The target is toxin Y4kP, from bacteria.

Target sequence: MKIIWAESARQDLRTIEAYILEGNPIAAYDTIINIINKVETLLSANPAIGRAGRVMGTRELVINRTPYIVLYGVSDNNINVLRVIHEARKWPDKL

Starting nanobody, numbered sequentially along the chain: DVQLQASGGGSVQAGGSLRLSCVASQNISSLNIAGWYRQVPGSQRERVALINFGITLLAGSVEGRFTISRDNAKNSIYLQMNNLKPEDSAVYYCRAERSNDYWGQGTQVTVSS

Structure prediction before any mutation:
């Protein structure tokens, strides 16, 4: 299955990076890389590994050792990464 | 260990273009995730771009002007820099990650107005 990162998810990564950069620049870049690596590795191996998402038709992948959750959907041949959200933040009402 | 050789820097006038290259020293077929960072003296290192198999992610300040690409056959990562501005002047470092984190020694980019 091919993993496709939506622009919304790419923008979420930039926002997370900018937030962490204020405190620790190396941690910011390492966090972004860790999220990307975990998503690519875990979802390519098992697209169903995440839990059923709060938004209908989506799944949620918890990124261990981070406060981030990846919101994704699975279609015929694609895994669509939709959002990367801090677990304490307001969840989107819709995709 | 894996060494990364960055090249392609130089001096250019504002509005010009440069293409940076980063070549891995070993016969390893692919990089898992790679990127370009830049640093001016006295400042912290800034991520410019990253690439893996499913994503490219540019810094907002260079979106639309820079492009990152990869040539897996040559173990090489490229940064195409167009419409260069004086604030793009920095030492550019490539980074690659697989099981370990590897950095190039950098290549200087100087953009004059």
């Amino acid at each position: 299955m091919k993993i496709i990162w939506a622009e919304s998810a790419r923008q979420d990564l930039r926002t997370i990076e900018a937030y962490i950069l204020e405190g620790n620049p190396i941690a910011a870049y390492d966090t972004i890389i860790n999220i990307i690596n975990k998503v690519e590795t875990l979802l390519s191996a098992n697209p169903a590994i995440g839990r059923a998402g709060r938004v209908m038709g989506t799944r949620e992948l918890v990124i261990n050792r981070t406060p981030y959750i990846v919101l994704y959907g699975v279609s015929d041949n694609n895994i669509n990464v939709l959002r990367v959200i801090h677990e304490a933040r307001k969840w989107p009402d819709k995709l | 260990d894996v060494q990364l050789q960055a090249s392609g820097g130089g001096s250019v006038q504002a509005g010009g273009s440069l293409r940076l290259s980063c070549v891995a020293s070993q016969n390893i077929s692919s990089l898992n995730i790679a990127g370009w960072y830049r640093q001016v003296p006295g400042s912290q290192r800034e991520r410019v771009a990253l690439i893996n198999f499913g994503i490219t992610l540019l810094a907002g300040s260079v979106e639309g002007r820079f492009t990152i690409s990869r040539d897996n056959a040559k173990n090489s990562i490229y940064l195409q820099m167009n419409n260069l501005k004086p604030e793009d002047s920095a030492v550019y470092y490539c980074r690659a990650e697989r099981s370990n984190d590897y950095w190039g020694q950098g290549t200087q980019v100087t953009v004059s107005s």

Every structure and every effect on binding described here was computed rather than measured in an experiment.

## Mutant 1: I33F + G54I

According to the prediction, I33F + G54I bound far worse than the starting design, which remained the baseline. The binder's I33, in CDR1, had rested against target I33 and I36, while G54 in CDR2 grazed target I3, W5 and E40. The mutant could not be placed reliably, so crowding by the larger side chains is only a guess.

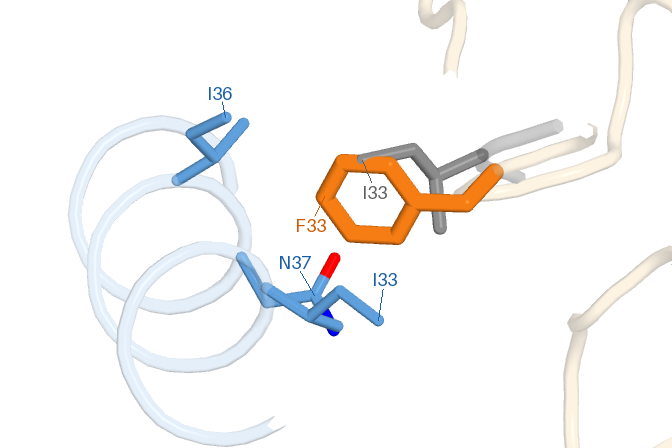
I33F beside target I33, I36 and N37, with the old side chain in gray, the new one in orange and target residues in blue. In every panel, a dashed line is a polar contact in that particular model; the text counts only contacts that most of the models share.

## Mutant 2: I33L + R95Y

I33L + R95Y was a large predicted loss for binding. Leucine reshaped a hydrophobic contact, and tyrosine removed the charge that let CDR3's R95 form a salt bridge with target D30. Either could have mattered, and no trustworthy pose emerged.

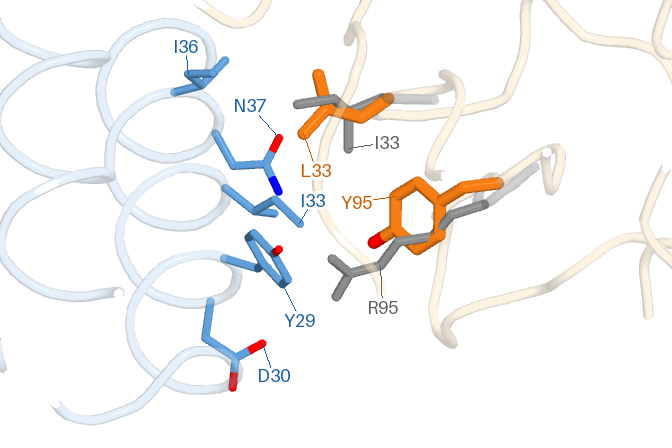
I33L + R95Y with target Y29, D30, I33, I36 and N37.

## Mutant 3: G54P

In the model, G54P performed far worse than the baseline, with no dependable placement on the target. Proline restricts the backbone and lacks an amide hydrogen, which may not suit a loop lying so close to target W5 and E40.

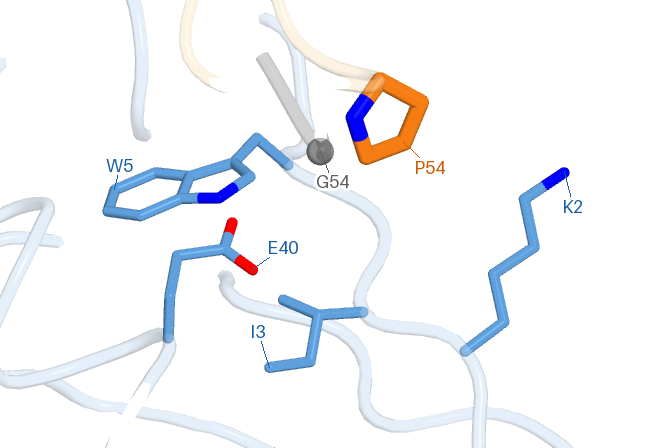
G54P, laid onto the earlier design's pose, near target K2, I3, W5 and E40.

## Mutant 4: F53K + G54S

F53K + G54S was predicted to bind better and became the baseline. Where glycine had only brushed the surface, S54 packed against target I3 and hydrogen-bonded to W5 and E40. Binder F53 had made no steady contact, and K53 brought a positive charge just within reach of target E40. The contacts point to serine's small polar side chain, though neither replacement was tested alone.

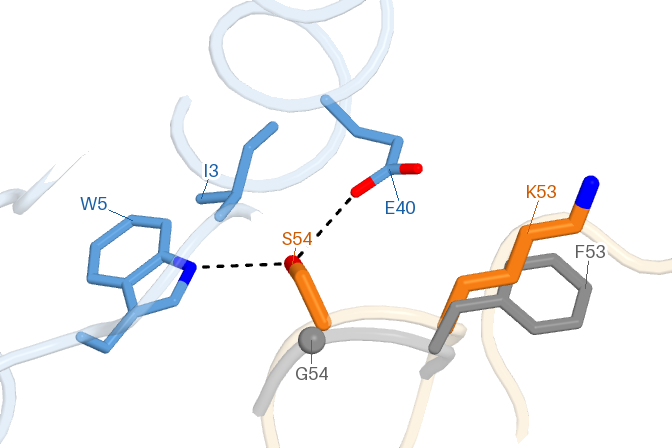
F53K + G54S with target I3, W5 and E40.

## Mutant 5: L57I

L57I was a computed loss for binding. Leucine at this CDR2 position had lain against target R10, L13 and R14, whereas isoleucine kept only L13. Branching closer to the backbone probably left it less able to spread along that helix.

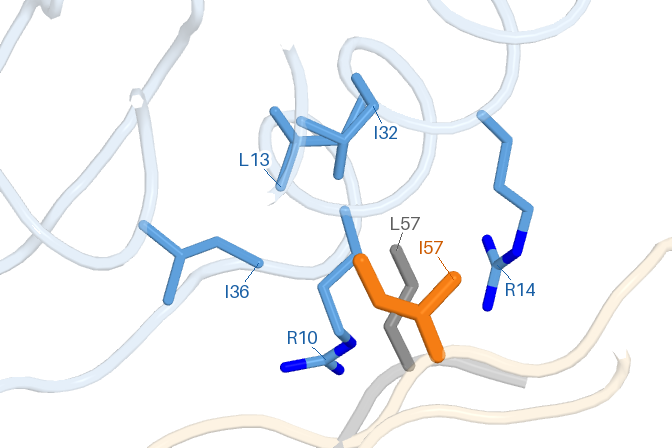
L57I among target R10, L13, R14, I32 and I36.

## Mutant 6: S54R + R95L

S54R + R95L performed far worse than the baseline in the prediction, and its pose was uncertain. It gave up both the serine that bonded to target W5 and E40 and the arginine that paired with target D30, so the cost cannot be assigned to either.

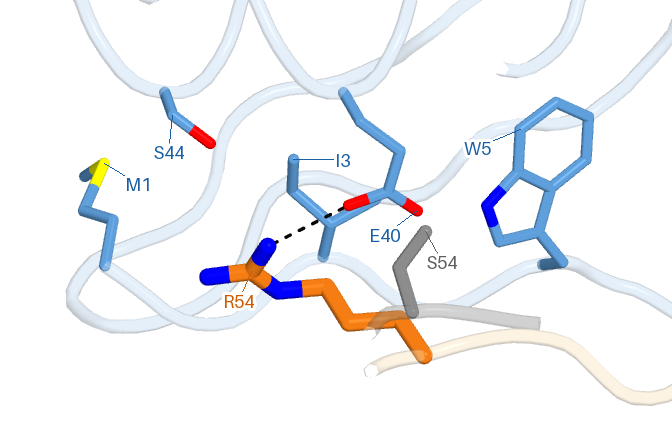
S54R near target M1, I3, W5, E40 and S44.

## Mutant 7: N32K

The prediction had N32K binding better than the baseline, and it was carried forward. This CDR1 residue only skimmed target N37 before and after. Meanwhile, binder I33 lost packing against target N37, as did binder L50 against target I36. The contacts do not explain the gain.

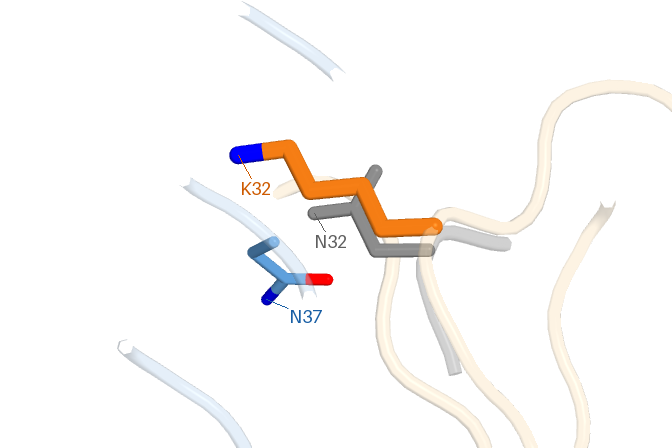
N32K beside target N37.

## Mutant 8: L57F

L57F was binding-neutral in the model, so leucine stayed. The ring kept target L13 and R14 but exchanged R10 for I32. Binder L50 reached target I33, and binder T56 gained a backbone hydrogen bond to target R10. However, framework residues Y37, Q44 and R45 lost contacts with target Y29 and P25, suggesting an even trade.

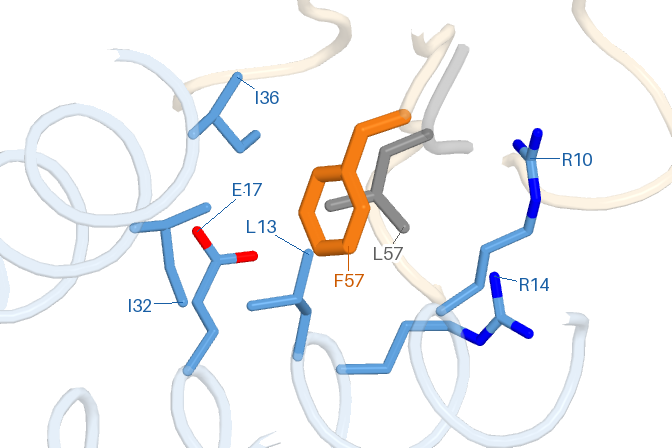
L57F with target R10, L13, R14, E17, I32 and I36.

## Mutant 9: K32L + I55F

Against the target, K32L + I55F was computed to perform far worse than the baseline. L32 packed against target N37, and F55 in CDR2 added target L13 to isoleucine's contacts with W5, R10 and I36. Despite these and other new contacts, binder S54 lost its hydrogen bond to target W5, perhaps because the ring disturbed the loop.

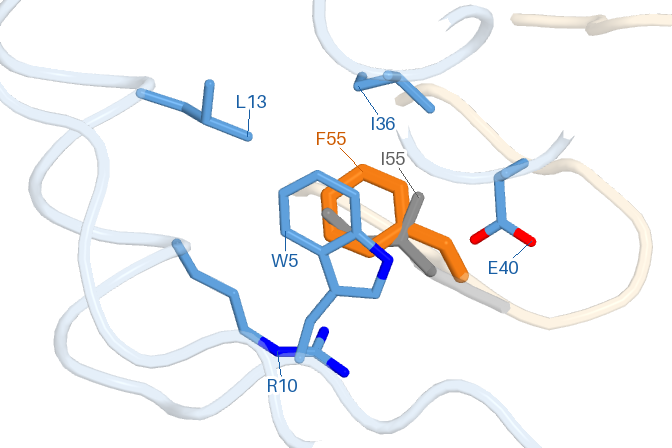
I55F among target W5, R10, L13, I36 and E40.

## Mutant 10: T56S

According to the prediction, T56S bound about as well as the baseline, and it was not kept. Both residues at this CDR2 position merely grazed target R10, so threonine's methyl group seemed dispensable. A new contact between binder L50 and target I33 brought no evident benefit.

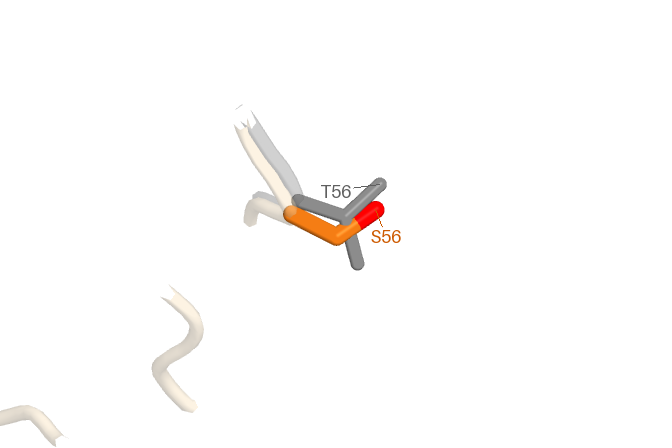
T56S, with no target residue close enough to be drawn.

## Mutant 11: N52L + K53Y

N52L + K53Y was a large loss for modelled binding. In CDR2, L52 settled against target I36, which asparagine had hardly reached. Y53 kept lysine's packing on target E40 and hydrogen-bonded to N37. Elsewhere, binder I33, Q44 and S54 lost packing, although S54 gained a hydrogen bond to the backbone of target I3. Removing a polar group and a positive charge beside the acidic E40 may have contributed.

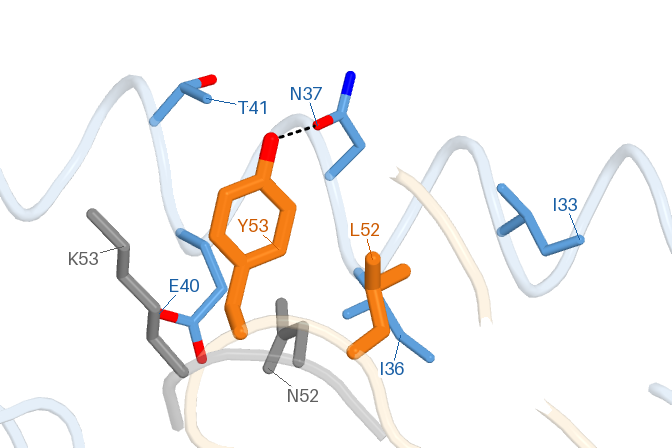
N52L + K53Y with target I33, I36, N37, E40 and T41.

## Mutant 12: I33F + L57Y

In the model, I33F + L57Y performed far worse than the baseline. F33 added target N37 to its position's contacts, while Y57 left target R10 and hydrogen-bonded to E17. Framework Q44, R45 and R47 lost contacts with target P25, Y29 and E17, respectively. The larger rings may have won local contacts at the expense of the overall fit.

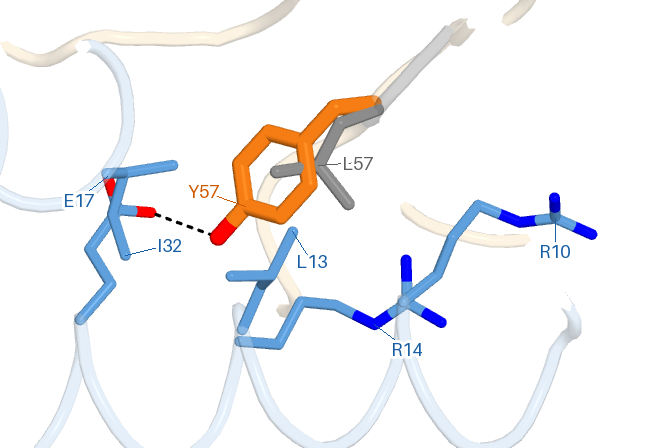
L57Y with target R10, L13, R14, E17 and I32.

## Mutant 13: I33V + N52S

I33V + N52S was predicted to bind better and became the baseline. Valine kept target I33 but let go of I36, which binder L50 touched again. S52 turned asparagine's glancing contact with target E40 into a hydrogen bond, and binder S54 gained packing and a backbone hydrogen bond there too. Together, the smaller side chains may have let CDR2 sit more snugly.

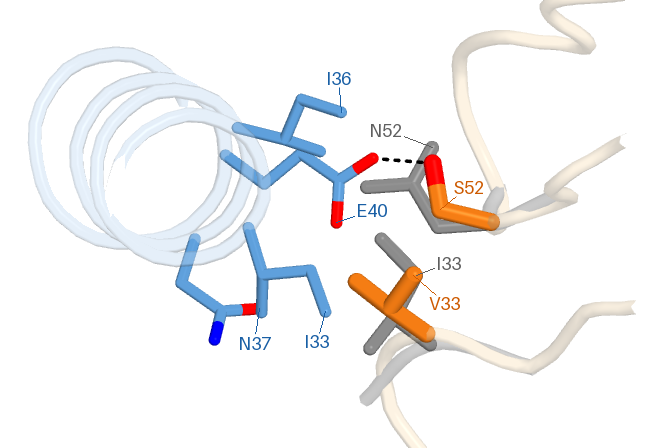
I33V + N52S with target I33, I36, N37 and E40.

## Mutant 14: R98G

R98G was neutral for predicted binding and was not adopted. Neither residue at this CDR3 position made steady contact with the target, which fits the lack of effect.

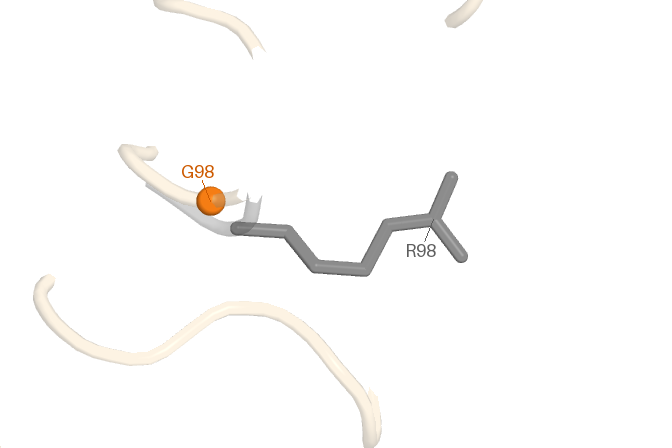
R98G, with no target residue near enough to be drawn.

## Mutant 15: L50Y + L57N

L50Y + L57N performed worse than the baseline in the prediction. Y50 in CDR2 reached target I32 as well as I36. N57 hydrogen-bonded to target R14 and the backbone of R10, but gave up leucine's packing on L13 and R14. Binder R47 also lost packing on target E17, and binder E63 came near the like-charged target E7. The new bonds apparently did not cover these costs.

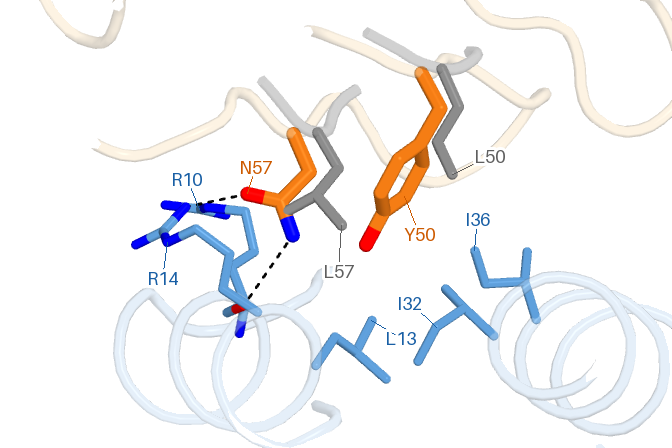
L50Y + L57N with target R10, L13, R14, I32 and I36.

## Mutant 16: T56V

The model had T56V binding much like the baseline, so threonine stayed. The position's backbone hydrogen bond to target R10 faded to a light touch, and binder E63 approached target E7, both without clear cost.

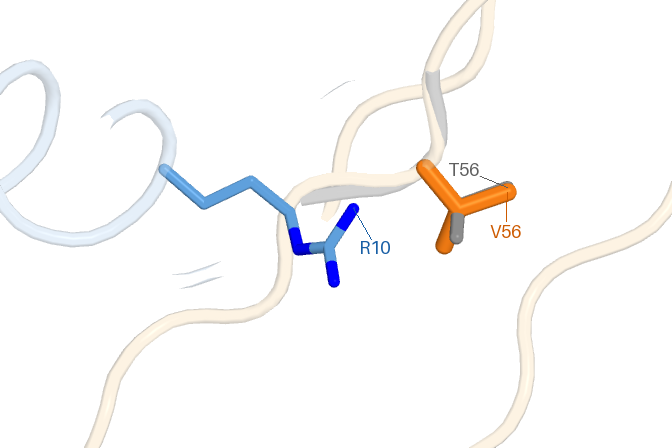
T56V beside target R10.

## Mutant 17: T56Q

T56Q was computed to be binding-neutral and was not kept. Glutamine preserved the backbone hydrogen bond to target R10, an interaction that needs no particular side chain.

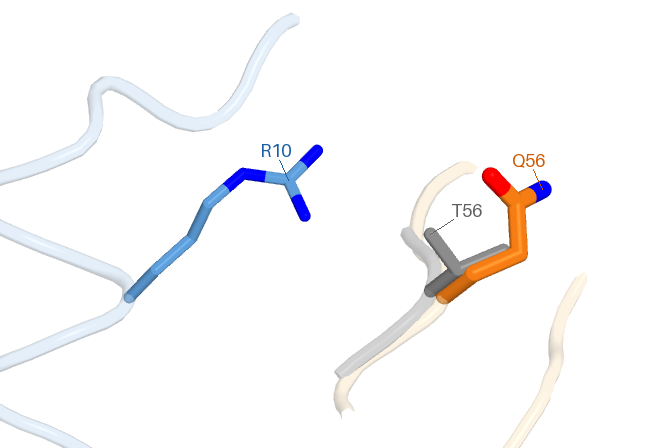
T56Q beside target R10.

## Mutant 18: I55F

Against the target, I55F was predicted to perform far worse than the baseline. Phenylalanine again added target L13 to W5, R10 and I36, while binder L50 lost its contact with I36. Here the replacement stood alone, so it was enough to cause the drop, plausibly by being too bulky for the site.

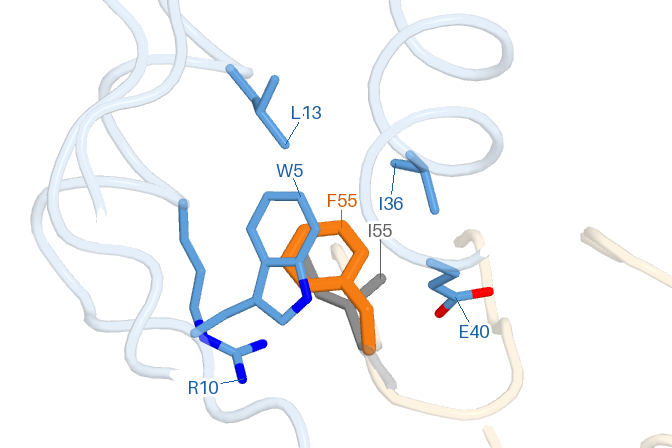
I55F with target W5, R10, L13, I36 and E40.

## What the predictions favor

The best design was mutant 13, which carried N32K + I33V + N52S + F53K + G54S. It was predicted to bind far better than the start, with a confidently modelled interface.

Final sequence: DVQLQASGGGSVQAGGSLRLSCVASQNISSLKVAGWYRQVPGSQRERVALISKSITLLAGSVEGRFTISRDNAKNSIYLQMNNLKPEDSAVYYCRAERSNDYWGQGTQVTVSS

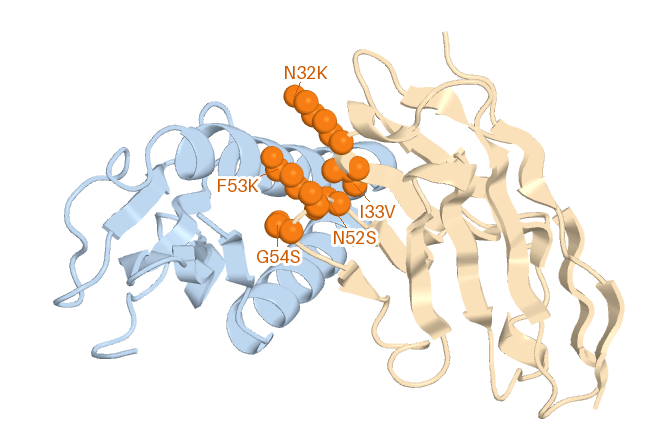
The whole final complex, with the target in pale blue, the binder in pale orange and side chains that differ from the start as orange spheres.

The predictions favor a binder whose CDR2 carries much of the interface. That means small hydrogen-bonding residues at 52 and 54, facing target E40 and W5, with lysine between them. It also means moderately sized aliphatic side chains: V33 against target I33, L50 against I36, I55 against W5, R10 and I36, and L57 along R10, L13 and R14. Lysine is favored over asparagine at binder position 32 for unclear reasons, while 56 and 98 tolerated the replacements tried.

Around this core, the best design kept framework Y37, Q44, R45 and R47 on the target's P25 and Y29 patch. It also kept salt bridges from binder R47, E63 and R95 to target E17, R14 and D30, respectively, though none was tested in isolation.

The clearest things to avoid are proline at 54, phenylalanine at 55 and isoleucine at 57. Bulky residues at 33 or 54 and the loss of R95 also fared badly, but were only tried alongside other replacements. Extra contacts from a larger side chain often came with losses elsewhere, so the predictions favor a close fit over added bulk.